Shaping an antibody against a cold shock protein

The binder covers a surface of β-strands and adjoining loops on a cold shock family protein from Pseudomonadota, where exposed aromatic rings lie among lysines and arginines.

Target: MTLGQSASHDYESPLRAAERQGRMAMPNGTVKWFNTTKGYGFIAPEGGGKDVFVHISAVEQAGLTGLSDDQKVTFDLIEGRDGRQMAGNLKPE

Starting antibody Fv: VH: QVQLQQSGAELMKPGASVKISCKATGYTFTSDVIEWVKQRPGHGLEWIGEIVPYFGYTNYNEKFKGKATFTADTSSNTAYMQLSSLTSEDSAVYYCARGDSSRRNHMDYWGQGTSVTVSS VL: DIKMTQSPSSMYASLGERVTITCKASQDISNELSWFQQKPGKSPKTLIYRASNLFDGVPSRFSGSGSGQDYSLTISSLEYEDMGIYYCLQDDRIPDTFGSGTKLEIK

Here is the predicted structure of the unmutated complex.
């Protein structure tokens, strides 16, 4: 579906997603990378699977200014409106 | 193999808008990034911005805010850049490039480029 | 914005010669630096990512080095196919910024 869809329309913050879907189990993961000026990064979940998108708003809500490569974290998998999952409720290990 | 195939050359009038496509084959939009780059003779390469197509997240070079708009269609594995209110300063070759998150290779494969010429 | 100062702007070199091109960032970019080659009428091709990693299919005569603010691309033994314009790019901070390019010609 190309018409009426844009990058900004597809984004949903972790807070709004959590309110819709409820909390999931707290997976463990390892930060692959995070860039504070770009405002996003990715977490490799423990046990494998697809990398999980993390937005800077989730990092700030955890009281952090950023994430470091290889940092161990726990997080919720939060579903957005279109079923795409992202990290929320981050906690450093 | 990864390929980025861009739409063809455009001859445009001032004030018009143009939409450039960048179709990815050899991988599916997931965690990777599409970067957009402008090249004019004598101006080198300029980063316009990026989109994470699967999540719709964008970053723009401040210089291009209001000029460029990024979108993506994950069902067709295609990213788009629209340039609005065209002027002669927008005459350039525009590239898309893939940012590979797994190896953290910011621009590993490049499209072939799309020439935009804005007539005076 | 991070300024990338690329040197030299152009150079002539002989076949078989060792060639070094440098980029200096206006601040520490934590090895978030790529090198590209562009031949006339073609798109850029990626040579090196994250300062020192050789991209797939790139000949082993290319190497990258450096850290902090100072980075280099080296061609150990120049070949005819290496003619073109070389660019560095930092992606540590928005906006991403390119060096101004180095035109490499064979004499």
């Amino acid at each position: 579906m190309t018409l009426g869809q844009s990058a900004s329309h597809d984004y949903e913050s972790p807070l709004r997603a959590a309110e819709r879907q409820g909390r999931m189990a707290m997976p463990n993961g390892t930060v692959k990378w995070f860039n504070t000026t770009k405002g996003y990064g990715f977490i490799a979940p423990e046990g494998g699977g697809k990398d999980v998108f993390v937005h800077i708003s989730a990092v700030e809500q955890a009281g952090l200014t950023g994430l470091s490569d290889d940092q161990k974290v726990t997080f919720d998998l939060i579903e957005g409106r279109d079923g795409r999952q992202m990290a929320g409720n981050l906690k450093p290990e | 193999q990864v390929q980025l195939q861009q739409s063809g050359a455009e001859l445009m009038k001032p004030g018009a808008s143009v939409k450039i496509s960048c179709k990815a084959t050899g991988y599916t939009f997931t965690s990777d990034v599409i970067e957009w780059v402008k090249q004019r003779p004598g101006h080198g390469l300029e980063w316009i911005g990026e989109i994470v197509p699967y999540f719709g997240y964008t970053n723009y070079n401040e210089k291009f805010k209001g000029k460029a708009t990024f979108t993506a269609d994950t069902s067709s594995n295609t990213a788009y850049m629209q340039l609005s209110s065209l002027t002669s300063e927008d005459s350039a070759v525009y590239y898309c490039a893939r940012g590979d998150s797994s190896r953290r290779n910011h621009m590993d494969y490049w499209g072939q480029g799309t020439s935009v010429t804005v007539s005076s | 914005d991070i300024k990338m100062t690329q040197s030299p702007s152009s150079m002539y070199a002989s076949l078989g010669e060792r060639v070094t091109i440098t980029c200096k960032a206006s601040q520490d970019i934590s090895n978030e630096l790529s090198w590209f080659q562009q031949k006339p009428g073609k798109s850029p091709k990626t040579l090196i990512y994250r300062a020192s990693n050789l991209f797939d299919g790139v000949p082993s005569r290319f190497s990258g080095s450096g850290s902090g603010q100072d980075y280099s691309l080296t061609i150990s033994s120049l070949e005819y196919e290496d003619m073109g314009i070389y660019y560095c790019l930092q992606d540590d901070r928005i906006p991403d910024t390119f060096g101004s390019g180095t035109k490499l010609e064979i004499k």

All structures and outcomes here are computed predictions that no experiment has tested. Antibody residues carry VH or VL for the heavy or light chain, and unprefixed residues belong to the target. Numbering is sequential along each chain. Each mutant is compared with the parent sequence, the best design so far, and replaces it only by ranking higher.

1. VH I51->F + VH F55->Y + VH S101->K. Initially, VH I51 has no stable contact, VH F55 rests against F53 and R84, and VH S101 meets W33 and F42. The mutant ranks lower. Its placement is too uncertain for contacts to explain why.

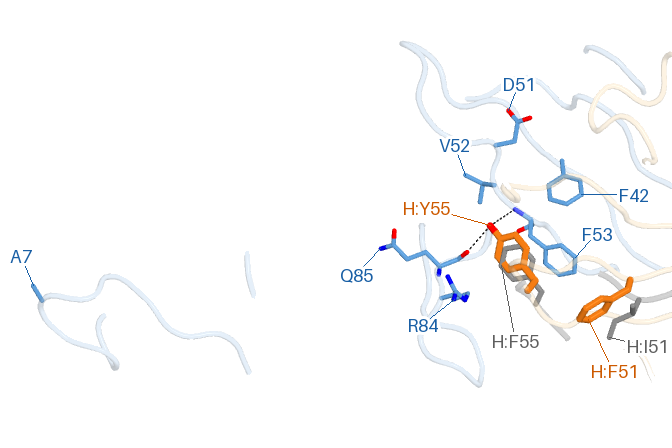
VH F55->Y and VH I51->F with target F53 and R84, showing old side chains in gray, new ones in orange and target residues in blue. The close-ups each come from a single predicted structure, whose polar contacts are dashed; the description keeps to bonds found in a majority of the models.

2. VH G56->I + VH N59->Q + VH R104->Q. VH G56 has no lasting partner, VH N59 hydrogen-bonds to the K38 backbone, and VH R104 lies against W33 while pairing with D69. This combination ranks lower. VH I56 adds no contact, VH Q59 keeps the bond, and VH Q104 loses both partners as the antibody shifts, a plausible cost.

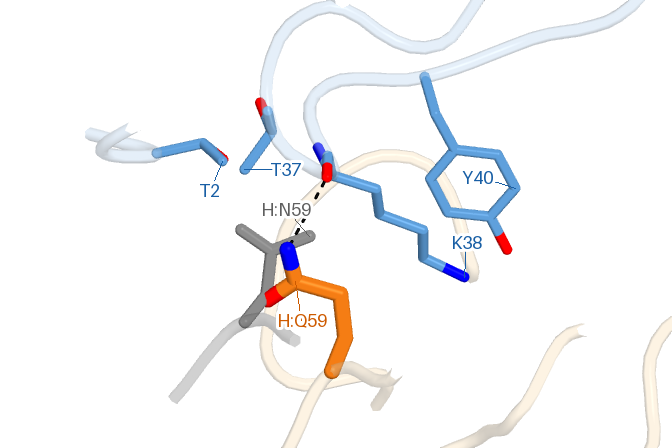
VH N59->Q beside target T37, K38 and Y40.

3. VH S102->R. The serine only grazes K32. With arginine, the design ranks lower. The longer side chain merely brushes K32 and D51, so it may bring positive charge near a lysine without a compensating salt bridge.

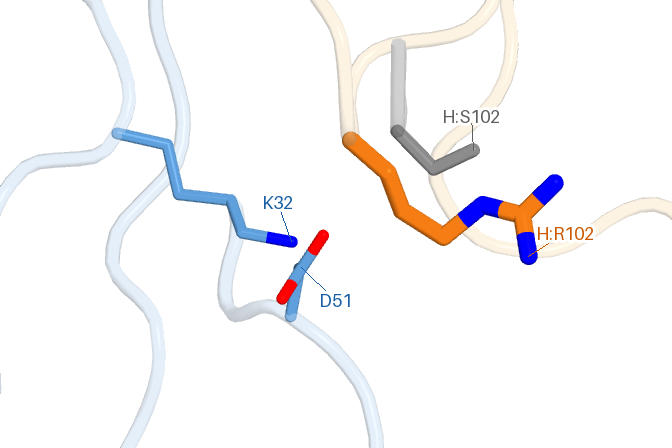
VH S102->R near target K32 and D51.

4. VH F55->Y. The phenylalanine sits against F53 and R84. Tyrosine ranks higher and enters the parent sequence. Its ring stays on F53, while its hydroxyl allows a hydrogen bond to the Q85 backbone, the likely gain. Mutant 1 thus concealed a mutation that is useful alone.

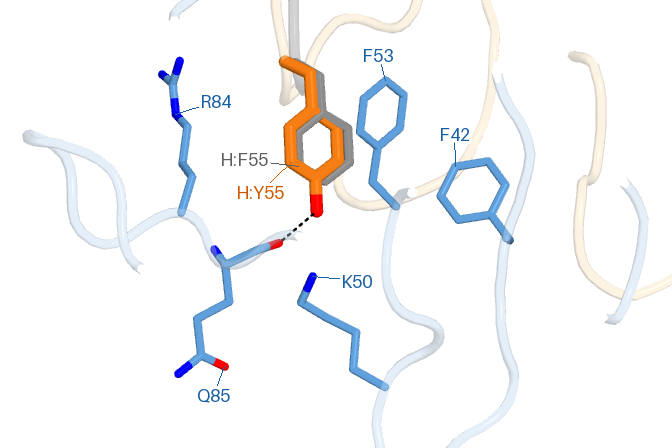
VH F55->Y with target F53, R84 and Q85.

5. VH Y55->R + VH S101->L. The tyrosine engages F53 and Q85, and the serine touches W33 and F42. The pair ranks far lower. In a shifted complex, VH L101 adds Y40, but VH R55 gives up both partners and lies on M86. Replacing a ring with a cation near target arginines may be responsible.

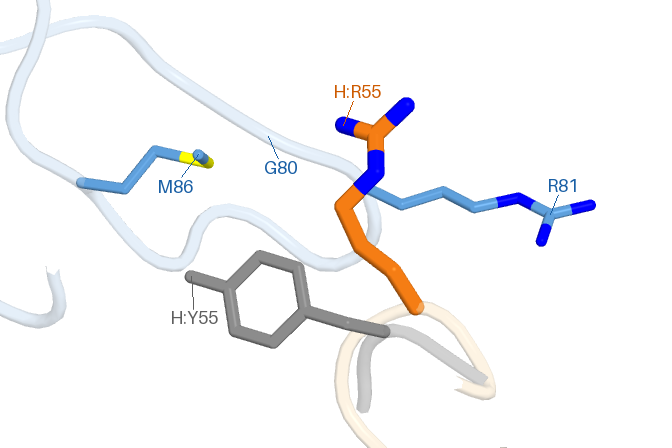
VH Y55->R near target R81 and M86, with the old binder overlaid on the new pose.

6. VH T30->S + VH S101->F. VH T30 skims K50, while VH S101 contacts W33 and F42 and makes a backbone hydrogen bond to W33. The mutant ranks higher, and both mutations are kept. VH S30 has no stable contact, whereas VH F101 preserves the old interactions and reaches Y40. A large ring probably covers this aromatic cluster better than serine can.

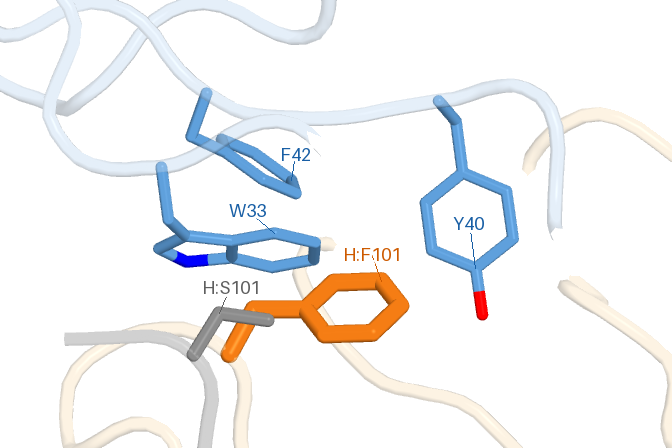
VH S101->F among target W33, Y40 and F42.

7. VH Y57->H + VH R104->K + VL D96->Q. VH Y57 touches F53 and H55, VH R104 engages W33 and D69, and VL D96 forms a salt bridge with K38. Together the mutations rank lower. The antibody moves, VH H57 trades H55 for Y40 and the K38 backbone, VH K104 loses W33, and VL Q96 offers K38 a neutral hydrogen bond. Any of these could contribute.

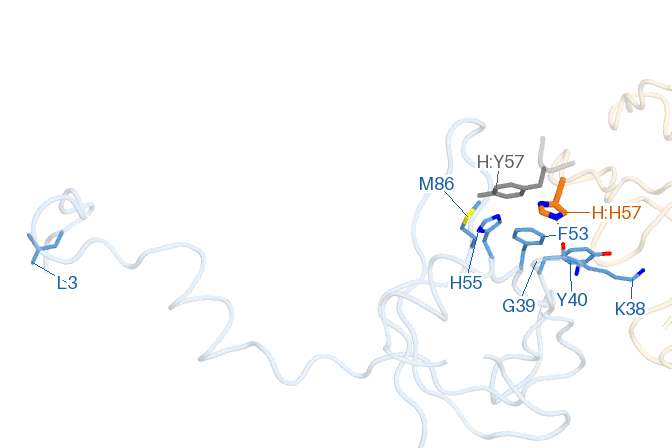
VH Y57->H with target K38, Y40, F53 and H55.

8. VH Y54->G. The tyrosine lies along R84 and makes a backbone hydrogen bond to it. Glycine ranks lower. It only grazes D82 and R84, and VH S31 leaves F42, suggesting that nothing replaces the lost support.

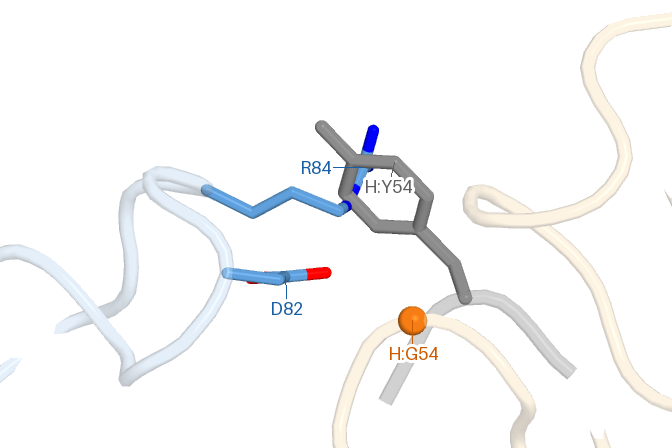
VH Y54->G near target D82 and R84.

9. VH E50->I + VH F101->I + VL D92->E. VH E50 pairs with K38 and hydrogen-bonds to Y40, VH F101 covers the aromatic cluster, and VL D92 has a backbone bond to N35. The result ranks far lower. No reliable arrangement emerges, so blaming the lost charge or ring is conjecture.

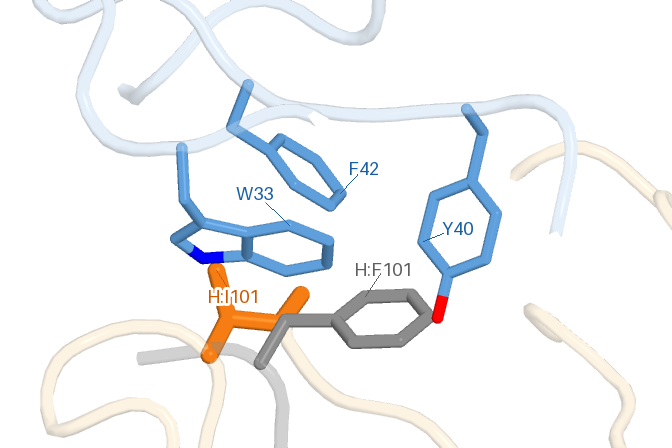
VH F101->I with target W33, Y40 and F42.

10. VH V33->S + VH R104->N + VL R93->N. VH V33 brushes Y40, VH R104 contacts W33 and D69, and VL R93 skims T37. This mutant ranks higher and becomes the parent sequence. VH S33 and VL N93 remain peripheral. VH N104 keeps W33, VL R50 takes over D69, and VL D91 gains a backbone bond to N35. Retaining W33, which glutamine and lysine did not, may help, though no mutation is isolated.

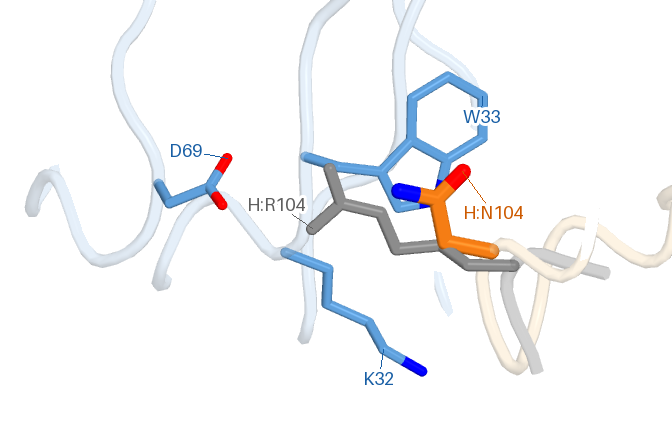
VH R104->N with target K32, W33 and D69.

11. VH Y55->H + VH N104->Y + VL D91->L. VH Y55 now contacts F53, R81, R84, Q85 and M86, VH N104 touches W33, and VL D91 bonds to N35. The design ranks lower. VH Y104 adds K32, but VH H55 retains only F53 and VL L91 scarcely reaches N35. The smaller ring's reduced reach is one likely cost.

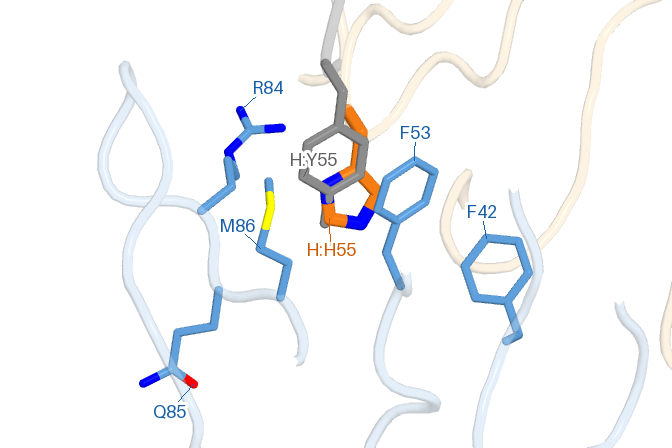
VH Y55->H beside target F53, R84, Q85 and M86.

12. VH P53->D + VH N59->Y + VL D91->H. VH P53 grazes R84, while VH N59 and VL D91 hydrogen-bond to K38 and N35 respectively. This set ranks far lower. VL H91 keeps its bond, VH D53 finds no steady partner, and VH Y59 leans on K38 and Y40 without bonding to the K38 backbone. That loss, or a loop loosened by removing proline, could matter.

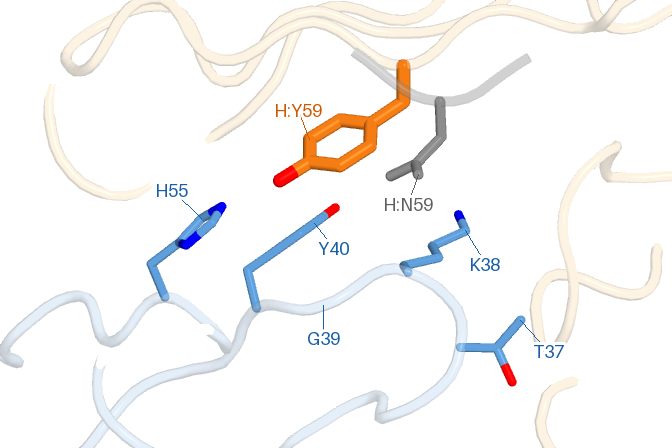
VH N59->Y near target K38 and Y40.

13. VH S31->N + VH F101->M + VL N93->H. VH S31 touches F42, VH F101 spans W33, Y40, F42 and F53, and VL N93 brushes T37. The mutant ranks lower. VH N31 adds a bond to the D51 backbone and VL H93 changes little, but VH M101 misses Y40 and F53. A flexible chain seems a poor substitute for a broad ring.

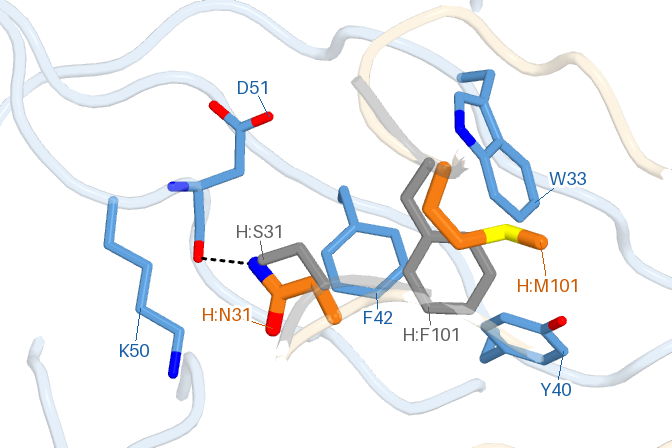
VH F101->M and VH S31->N with target W33, Y40, F42 and D51, the old binder overlaid on the new pose.

14. VH S31->D + VH Y54->G + VH Y57->L. VH S31 meets F42, VH Y54 holds R84, and VH Y57 touches F53, H55 and R81. The combination ranks higher, and all three mutations carry forward. VH D31 forms salt bridges with K50 and R84, VH S30 bonds to R84, and VH L57 fits against Y40, F53 and H55. VH G54, unfavorable alone, may be tolerated because R84 now has other partners.

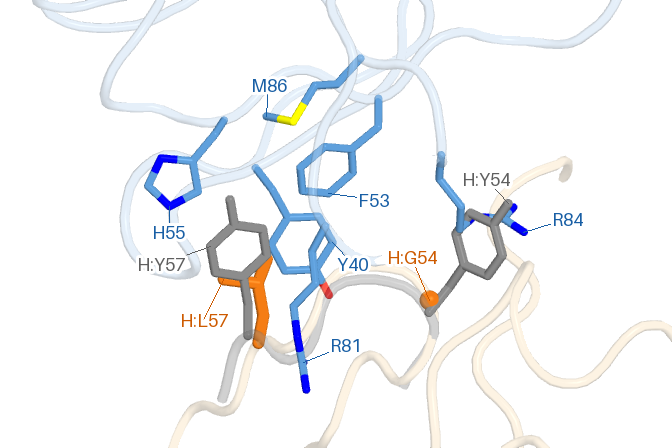
VH Y57->L and VH Y54->G with target Y40, F53, H55 and R84.

15. VL D96->W. The aspartate makes a salt bridge with K38. Tryptophan ranks lower. It rests against the lysine but cannot balance its charge, which suggests that bulk does not replace an ion pair here.

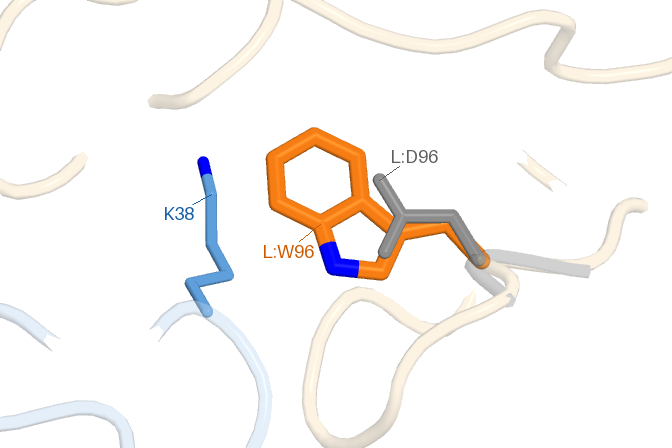
VL D96->W beside target K38.

16. VL D91->L. The aspartate residue makes a backbone hydrogen bond to N35. The ranking is essentially unchanged, and the parent sequence stays. Leucine keeps the bond, as expected for an interaction that needs no particular side chain.

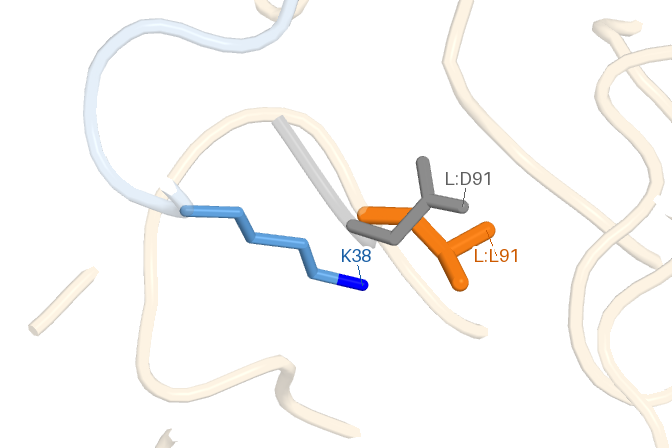
VL D91->L near target K38.

17. VH G54->S + VH S102->G + VL I94->Y. VH G54 skims R81 and R84, VH S102 has a backbone bond to K32, and VL I94 nestles against T37 and K38. This mutant ranks far lower. VH S54 stays marginal and VH G102 keeps the bond, but VL Y94 loses T37, and VH E50 loses its bonds to K38 and Y40 as the antibody shifts. The bulky tyrosine may force that movement.

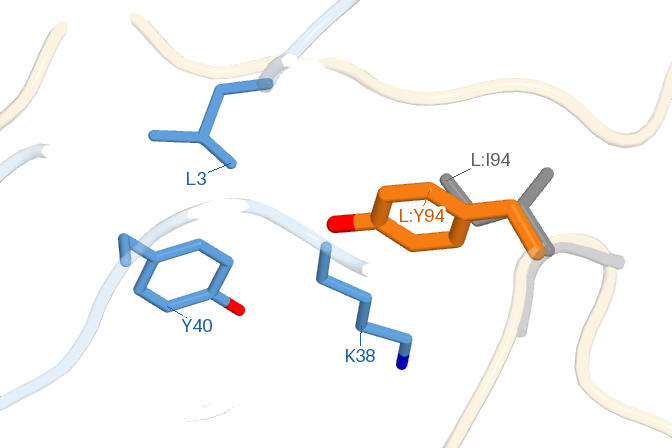
VL I94->Y with target K38 and Y40, the old binder overlaid on the new pose.

18. VH E50->L + VH V52->I. The glutamate pairs with K38 and hydrogen-bonds to Y40, which the valine also touches. The double mutant ranks far lower. VH I52 retains Y40, but VH L50 makes neither polar interaction, and VH L57 leaves F53 and H55. Putting hydrocarbon in place of a lysine's countercharge is the likeliest cause.

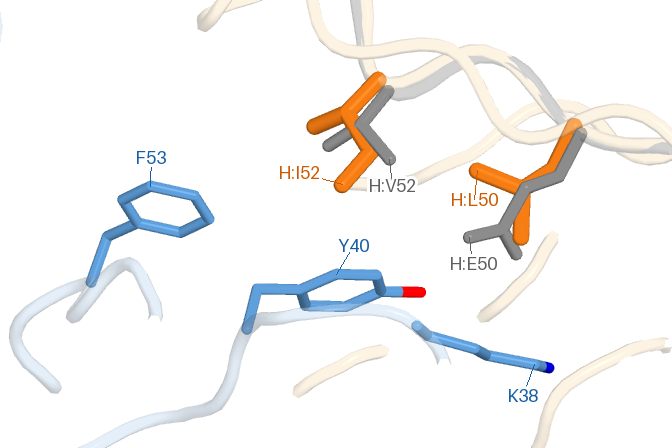
VH E50->L and VH V52->I with target K38, Y40 and F53.

The best design is mutant 14, which ranks far higher than the start and has a confidently predicted interface. It carries VH T30->S + VH S31->D + VH V33->S + VH Y54->G + VH F55->Y + VH Y57->L + VH S101->F + VH R104->N + VL R93->N.

Final design: VH: QVQLQQSGAELMKPGASVKISCKATGYTFSDDSIEWVKQRPGHGLEWIGEIVPGYGLTNYNEKFKGKATFTADTSSNTAYMQLSSLTSEDSAVYYCARGDFSRNNHMDYWGQGTSVTVSS VL: DIKMTQSPSSMYASLGERVTITCKASQDISNELSWFQQKPGKSPKTLIYRASNLFDGVPSRFSGSGSGQDYSLTISSLEYEDMGIYYCLQDDNIPDTFGSGTKLEIK

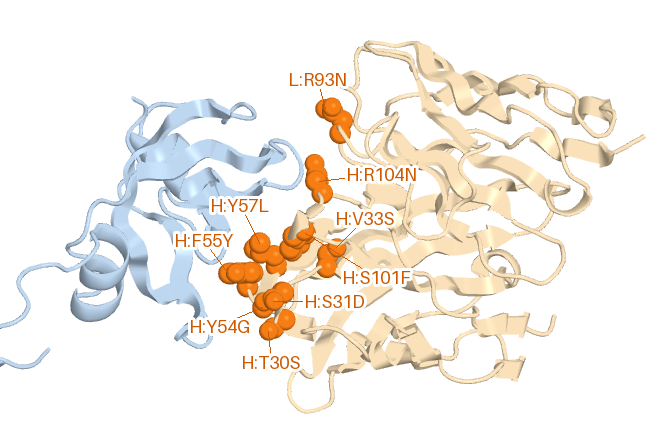
The final complex, with the target in pale blue, the binder in pale orange and side chains that differ from the start as orange spheres.

The predictions favor a binder that covers the target's aromatic residues with rings and nonpolar side chains: phenylalanine at VH 101 over W33, Y40 and F42, tyrosine at VH 55 against F53, and leucine at VH 57 by Y40, F53 and H55. VH N104 adds contact with W33.

Around this center they favor acids facing basic residues, with VH E50 and VL D96 on K38 and VH D31 on K50 and R84. VH N59 bonds to the K38 backbone, and aliphatic VL I94 fits against T37 and K38.

They disfavor removing the acids around K38, adding arginine at VH 102, and stripping the side chain from VH 54 without another partner for R84. Designs that put histidine or arginine at VH 55, drop the ring at VH 101, or place tyrosine at VH 59 or VL 94 also rank lower, although those lessons rest on combined mutations.